Student: What is the target, and where does the binder sit?

Tutor: It is an HNH nuclease domain-containing protein, possibly just one domain, from an unclassified Caudoviricetes virus. A 63-residue minibinder lies across a site made of helices, strands and loops, rich in basic and aromatic side chains. The structures here are models, so every effect on binding is a prediction, not a measurement.

Student: The target sequence is: MKNDFKTNEQFYPYGVNSEGVVKNFKTGGICEVSFGTHGYYYKSKHLVHRMVATLFIPNPESKRCVNHKNSVRTDNRVENLEWVTPSENSKHVVAVGRQHLNFKTGEDCNLVEHSDTTIIAICEDLMQGMRNIDVSKKYNIPSGYIKSLKSKKSRKYITETYDFPKFKRQSVSEATVRWICQLIVDGKRNTEIVQMSDNPKVDKKLLKNIKRKTSYKIISDEYF

The starting binder, our first baseline, is: SPSPFDIFEAMDFKTFAEAMRYARQLGLNPDELASLSEMFERRGETRKARLTEAVLFEFMESQ

The predicted pose of the binder on its target:
């Protein structure tokens, strides 16, 4: 984890480092973040990715939107973020198939076979842990069809390449887990890591599970 | 042609129900709503800023 935490008058007492880890500058503790229905992390009324972009990425052209370059909305590292115009943002949405689901209601809409691009976008959102109901609303697709994609009964030529996560609600954010993993690699003891966190869900049980790879294995495999 | 962001910026809405309906019809996401709320606030359009923020909060399903 980088110790390059910043804040400003807009976000205080909260701030972030360049990896999207949220800190309470009043207490000095690392904060739990909430997970929104559109796949964005937030603390209070602040979207984490906008905090990172505002504090770390110069914006001389005063662009209005912040894009995730790899389309992973939970990856709030500064290198994955860029300021874009609304027009550029709309083009990116179309390129990854997100927006073409905006659609006419009616039987023809319900009967239209979805493009491969649309199915890939759905699968990517499911890999990020988006709930079936939220994906269903975002793409205007029945949740039953989302289940068939996840069970690989539909569009197997696309879905077979995905190992969809089980839908346990994560008790801590991805950024917090990455922060923990880096501290483990740096040789910090479990008691030190617990004391460094203002998040009560960062406890010895969580650290044990991360070290044993019984939780968050996809993330911890990147570190150890 | 104008983006959904630009269309919402130009719309006249006075109630939460109107703001919510327009945001959904235009397919706006939380990033865009946060940006719009900030922009309305800077322009002194306090009512639109607060309504847009309320829509953002509803889209995030918290609190």
């Amino acid at each position: 984890m980088k110790n390059d935490f910043k804040t400003n008058e807009q976000f205080y007492p909260y701030g972030v480092n360049s990896e999207g880890v949220v800190k309470n500058f009043k207490t000095g503790g690392i904060c739990e973040v909430s997970f929104g229905t559109h796949g964005y992390y937030y603390k209070s009324k602040h979207l984490v990715h906008r905090m990172v972009a505002t504090l770390f990425i110069p914006n001389p052209e005063s662009k209005r939107c912040v894009n995730h370059k790899n389309s992973v909305r939970t990856d709030n590292r500064v290198e994955n973020l860029e300021w874009v115009t609304p027009s550029e943002n709309s083009k990116h949405v179309v390129a990854v198939g997100r927006q073409h689901l905006n659609f006419k209601t009616g039987e023809d809409c319900n009967l239209v076979e979805h493009s491969d691009t649309t199915i890939i976008a759905i699968c990517e959102d499911l890999m990020q842990g988006m709930r079936n109901i939220d994906v269903s609303k975002k793409y205007n697709i029945p949740s039953g069809y989302i289940k068939s994609l996840k069970s690989k009964k539909s569009r197997k030529y696309i879905t077979e390449t995905y190992d969809f996560p089980k839908f346990k609600r994560q008790s801590v954010s991805e950024a917090t887990v990455r922060w923990i993993c880096q501290l483990i690699v740096d040789g910090k003891r479990n008691t030190e890591i617990v004391q460094m966190s203002d998040n009560p869900k960062v406890d010895k049980k969580l650290l044990k599970n991360i070290k044993r790879k019984t939780s968050y294995k996809i993330i911890s495999d990147e570190y150890f | 042609s104008p983006s959904p962001f630009d269309i919402f910026e130009a719309m006249d809405f006075k109630t939460f129900a109107e703001a919510m309906r327009y945001a959904r019809q235009l397919g706006l996401n939380p990033d865009e709503l946060a940006s719009l709320s900030e922009m309305f606030e800077r322009r002194g359009e306090t009512r639109k800023a607060r309504l847009t923020e309320a829509v953002l909060f509803e889209f995030m399903e918290s609190q």

Round one is M39→R, in binder helix 3, where the methionine rests against target R64. What happens?

Tutor: Predicted affinity is essentially unchanged, so the baseline stays. The arginine still lies against R64, bringing like charges together, but the binder shifts and its R43 moves away from R64. One repulsion may simply replace another.

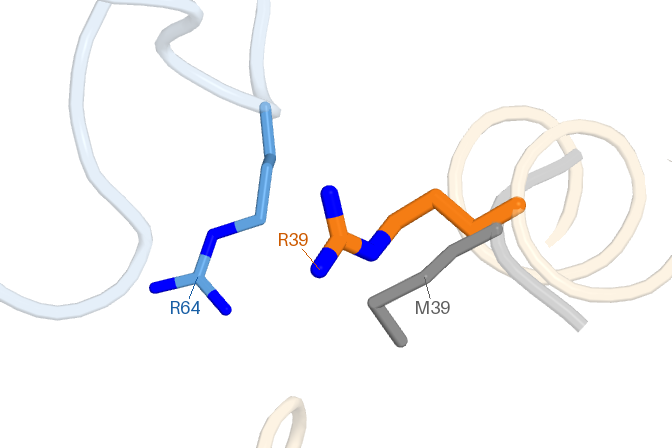
M39→R beside target R64, with the old side chain gray, the new one orange and target residues blue. Throughout, dashed lines are the polar contacts of just the one model drawn; the text goes by what most predictions agree on, which may be fewer bonds.

Student: Next is D31→Q, also in helix 3. The aspartate forms a salt bridge with target R50, hydrogen-bonds to H49 and the V66 backbone, and touches C65.

Tutor: That is predicted to destabilize the complex severely, and no reliable binding arrangement emerges. Glutamine is longer and neutral, so it probably cannot reproduce the aspartate's network.

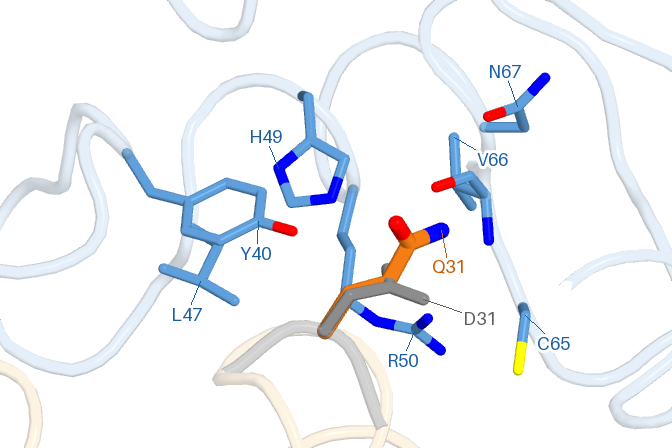
D31→Q overlaid on the earlier design's pose, near target H49, R50, C65 and V66.

Student: What about N29→D? This binder loop residue only grazes target Y40 and N89.

Tutor: It outperforms in silico and becomes the baseline. The binder repositions, and D29 settles against Y40. A negative charge plausibly suits this spot, with target R73 nearby.

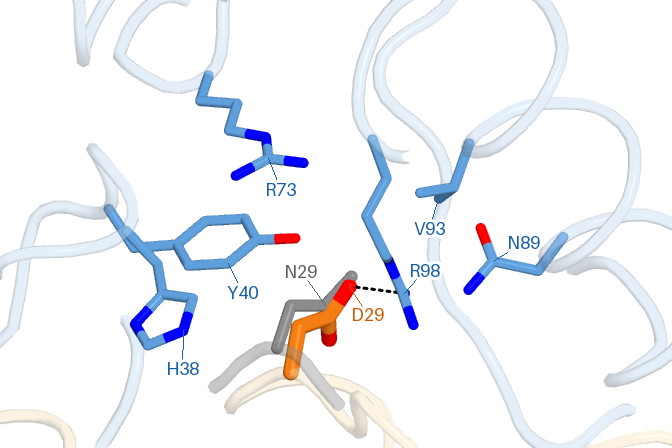
N29→D among target H38, Y40, R73 and N89.

Student: In helix 4, M60 nestles against target Y42 and L47. How does M60→E fare?

Tutor: Predicted affinity falls steeply, and the binder's placement becomes uncertain. A carboxylate likely pays heavily for giving up water on that hydrophobic patch.

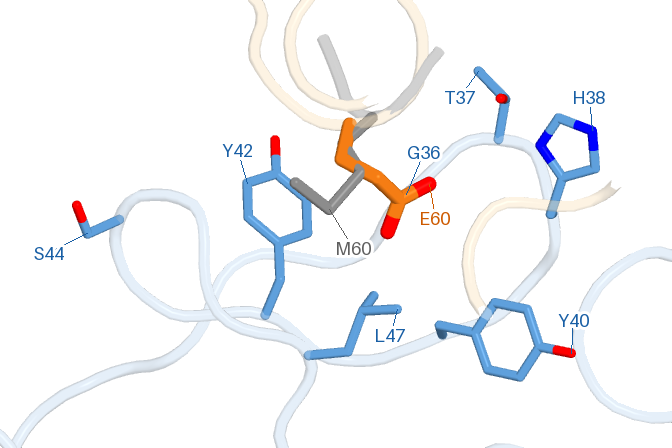
M60→E superimposed on the earlier design's pose, near target Y42 and L47.

Student: And F5→R, in helix 1? The ring lies against target R64, C65 and P86.

Tutor: This variant is predicted to bind far more weakly, with no dependable model of the complex. Losing the ring's packing and putting a positive charge by R64 could both contribute.

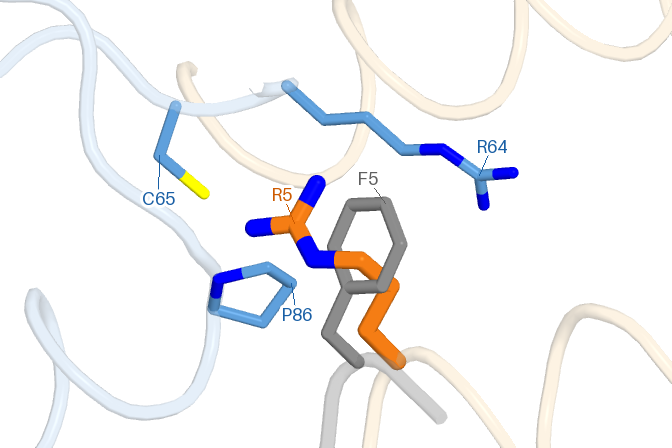
F5→R beside target R64, C65 and P86.

Student: Now a combined round, D31→I/E38→N/S62→N. Binder D31 has its network around target H49 and R50, E38 in helix 3 bonds to Q10 and pairs with R50, and S62 in helix 4 skims T37.

Tutor: It badly underperforms in silico and has no trustworthy placement. Both acidic partners of R50 are gone, a likely cause, though the three swaps cannot be judged separately.

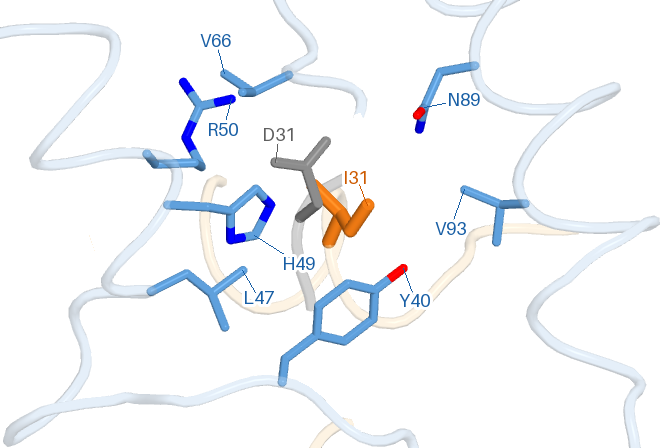
D31→I near target H49, R50 and V66.

Student: Then F5→E/G27→S/E61→R. Binder F5 covers target R64, C65 and P86, loop residue G27 makes a backbone hydrogen bond to R98, and E61 in helix 4 brushes Y42.

Tutor: The set is predicted to weaken binding. E5 keeps only P86, S27 loses the hydrogen bond, and R61 still just brushes Y42. Binder D31 also loses its packing against V66. Any of these losses may matter, so no single swap takes the blame.

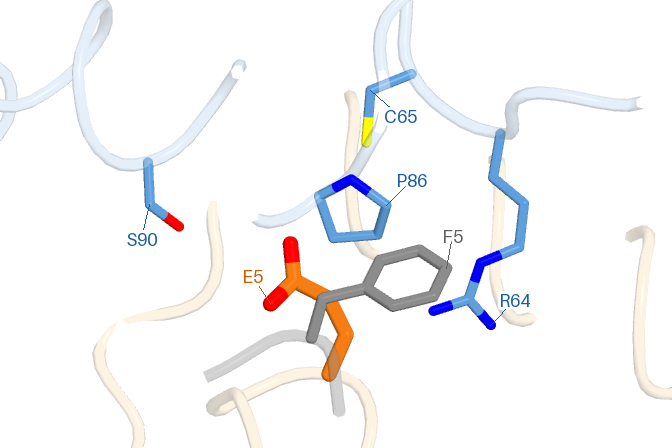
F5→E alongside target R64, C65 and P86.

Student: What does F57→M do? That helix 4 ring leans on target K45.

Tutor: Predicted affinity rises, and M57 joins the baseline. It leans on K45 too, so the contacts don't explain the gain. Perhaps a flexible chain fits the lysine's hydrocarbon stem better.

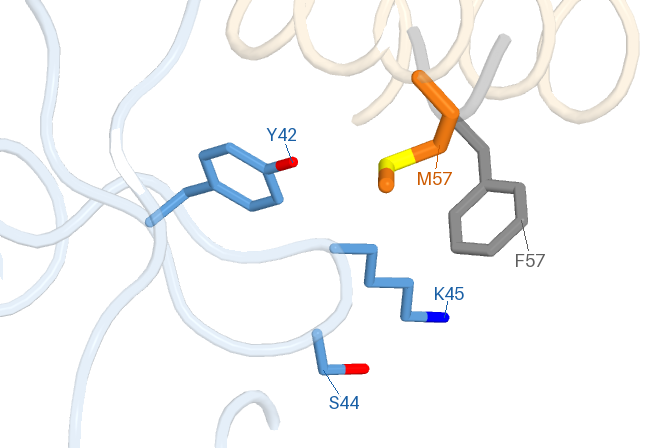
F57→M with target Y42, S44 and K45.

Student: Next comes S3→P/F59→Y/M60→L. S3, in the binder's opening loop, is now only lightly touching target P86. In helix 4, F59 contacts H38 and makes a backbone hydrogen bond to T37, while M60 sits on Y42 and L47.

Tutor: Together they are predicted to stabilize the complex, and all three carry forward. The binder adjusts, with P3 fitting against P86 and S87. Y59 keeps the old contacts, as does L60, which adds a backbone hydrogen bond to Y42. Snugger packing at both ends may be responsible, but the credit belongs to the group.

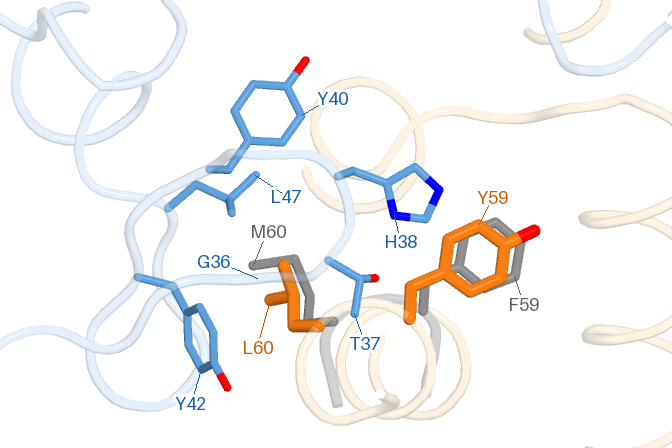
M60→L and F59→Y near target T37, H38, Y42 and L47.

Student: How about F5→L, replacing the ring that spans target R64, C65 and P86?

Tutor: Predicted affinity holds about level, and the baseline keeps F5. Leucine touches only R64, and as the binder moves, L60 loses its bond to Y42 while binder R43 leaves R64. Reduced repulsion might offset the lost contacts.

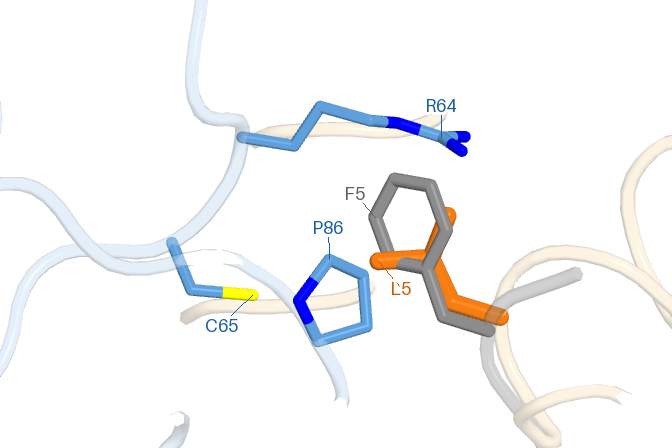
F5→L next to target R64, C65 and P86.

Student: And L60→Y? The leucine contacts target Y42 and L47, with that backbone bond to Y42.

Tutor: The tyrosine version is predicted to bind more weakly. It keeps both neighbors and reaches K45, hydrogen-bonding to its backbone, but the binder is displaced and the bond to Y42 disappears. The ring may be too bulky, despite its added contacts.

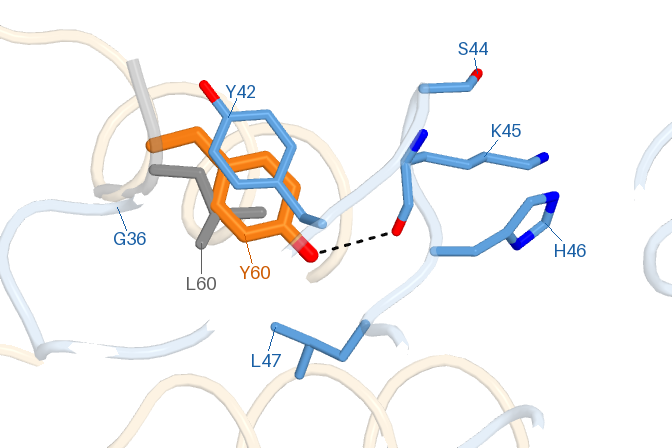
L60→Y among target Y42, K45 and L47.

Student: What of D29→A? In the current baseline, this aspartate lies against target Y40, hydrogen-bonds to it and forms a salt bridge with R73.

Tutor: Predicted affinity drops sharply. Alanine hardly reaches Y40 and can make neither polar interaction. In the altered arrangement, binder E32 gains a hydrogen bond to N89, while L60 loses its bond to Y42. Since aspartate also beats asparagine here, the charge probably matters.

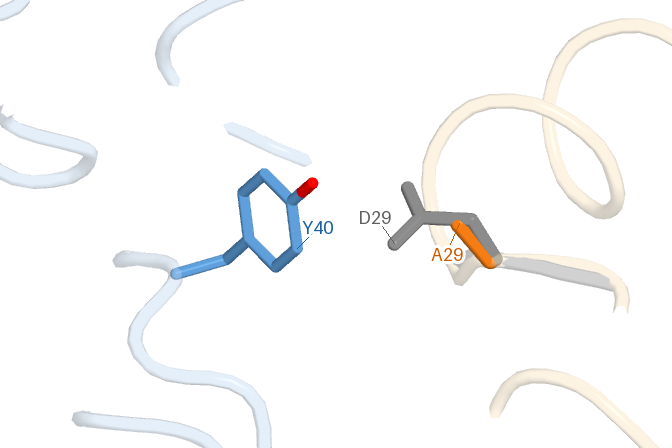
D29→A by target Y40, with the old binder overlaid on the new pose.

Student: Then S35→G, in helix 3. The serine hydrogen-bonds to the backbone of target R64.

Tutor: The swap is predicted to strengthen binding and enters the baseline. Glycine makes only faint contact with R50 and R64, but its neighbors gain: binder A34 meets R50, and D31 adds a backbone hydrogen bond to R50 and packing against V66. Removing the side chain seems to let the helix sit closer, outweighing both the lost bond and glycine's usual cost in a helix.

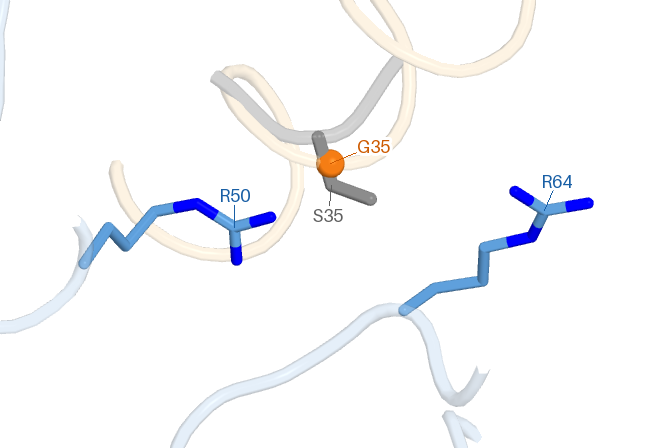
S35→G near target R50 and R64.

Student: P30, early in helix 3, tucks against target H38 and Y40. What follows from P30→F?

Tutor: It underperforms in silico by a wide margin. Phenylalanine touches the same residues, but the binder shifts and D29 loses its hold on Y40 and R73. The larger ring likely pries that neighbor away.

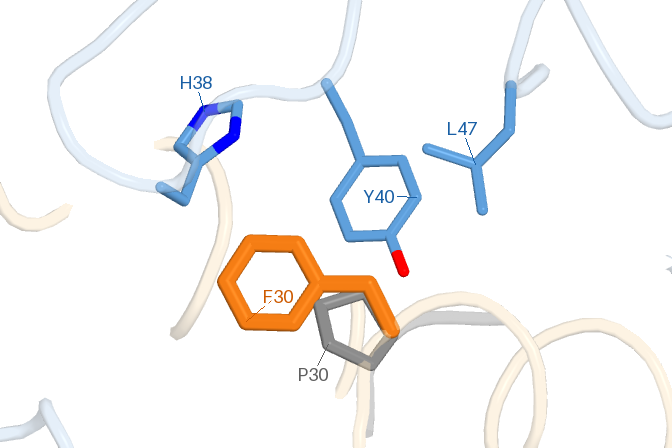
P30→F near target H38, Y40 and L47, with the old binder superimposed on the new pose.

Student: And Y59→M, where the tyrosine rests on target H38?

Tutor: There is no clear change in predicted affinity, so Y59 stays. Methionine gives up H38 but makes a backbone hydrogen bond to T37, and binder M57 picks up Y42. The ring appears dispensable.

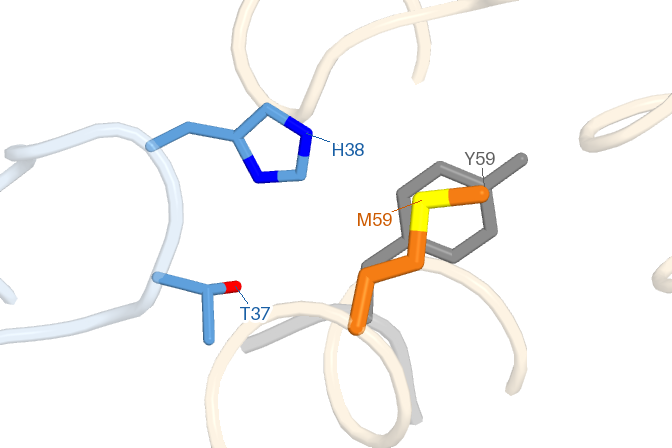
Y59→M beside target T37 and H38.

Student: What about P30→Y, again replacing the proline against target H38 and Y40?

Tutor: This is predicted to weaken binding greatly. Tyrosine keeps both contacts, hydrogen-bonds to H38 and reaches L47, yet the binder moves and D29 again parts from Y40 and R73. Both aromatic swaps suggest that bulk here costs more than it brings.

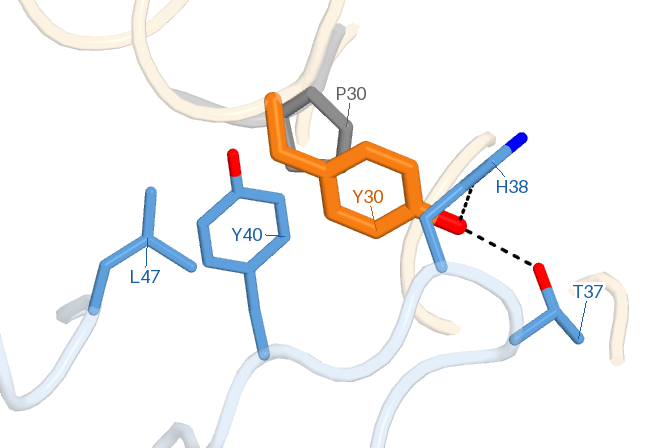
P30→Y among target T37, H38, Y40 and L47.

Student: How does F5→L fare now that the baseline has G35? The ring still contacts target R64, C65 and P86.

Tutor: This time predicted affinity falls. Leucine keeps R64 and P86 but misses C65. The binder resettles: its D6 and E9 form salt bridges with R64, its R42 leaves R64 and P30 reaches L47, but D31 loses packing against V66. That packing came with G35, which may explain why the same swap is harmless earlier and costly here.

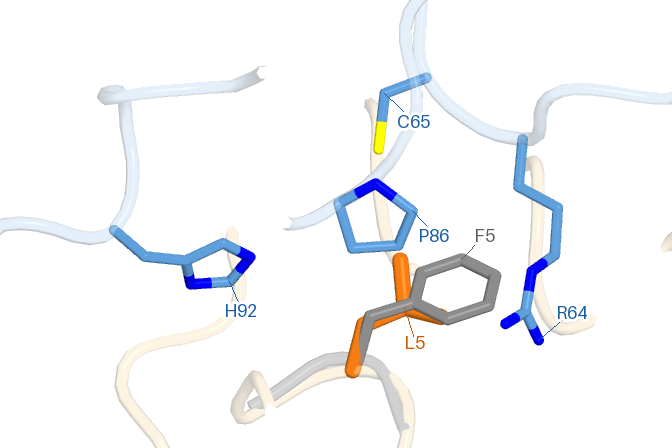
F5→L by target R64, C65 and P86, with the old binder placed on the new pose.

Student: Which design is best overall?

Tutor: The baseline from round thirteen, carrying S3→P/N29→D/S35→G/F57→M/F59→Y/M60→L. It is predicted to bind far more tightly than the start, with a confidently modeled interface.

Its sequence is: SPPPFDIFEAMDFKTFAEAMRYARQLGLDPDELAGLSEMFERRGETRKARLTEAVLMEYLESQ

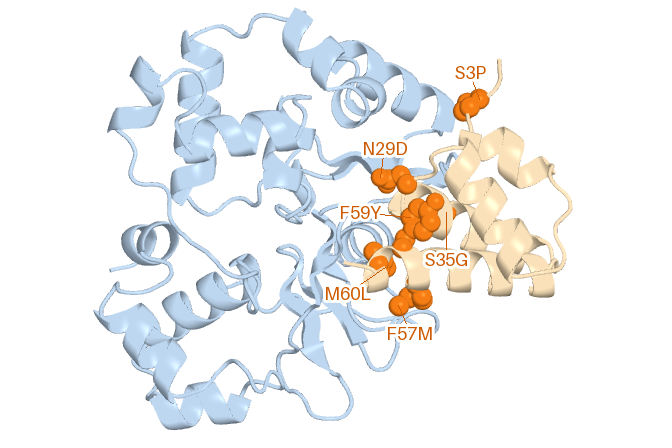
The whole final complex, with the target pale blue, the binder pale orange and side chains that differ from the start as orange spheres.

Student: So what does this target want from a binder?

Tutor: The predictions favor acidic anchors: aspartate at binder position 29 for target Y40 and R73, and at 31 for H49, R50 and the V66 backbone. Binder E38 also pairs with R50, and E53 with K45, though neither is tested alone. Near the anchors, compactness seems important, with proline at 30 and glycine at 35.

On the flanks they favor nonpolar packing: phenylalanine at 5 against target R64, C65 and P86, methionine at 57 along K45, and a medium-sized hydrophobic chain such as leucine at 60 on Y42 and L47. Proline at 3 helps only as far as its group shows, while 39 and 59 tolerate the alternatives tried.

They argue against removing the charge at 29 or 31, adding one at 5 or 60, and placing aromatic rings at 30 or tyrosine at 60. An extra hydrogen bond appears to be a poor trade when it unseats the neighboring contacts.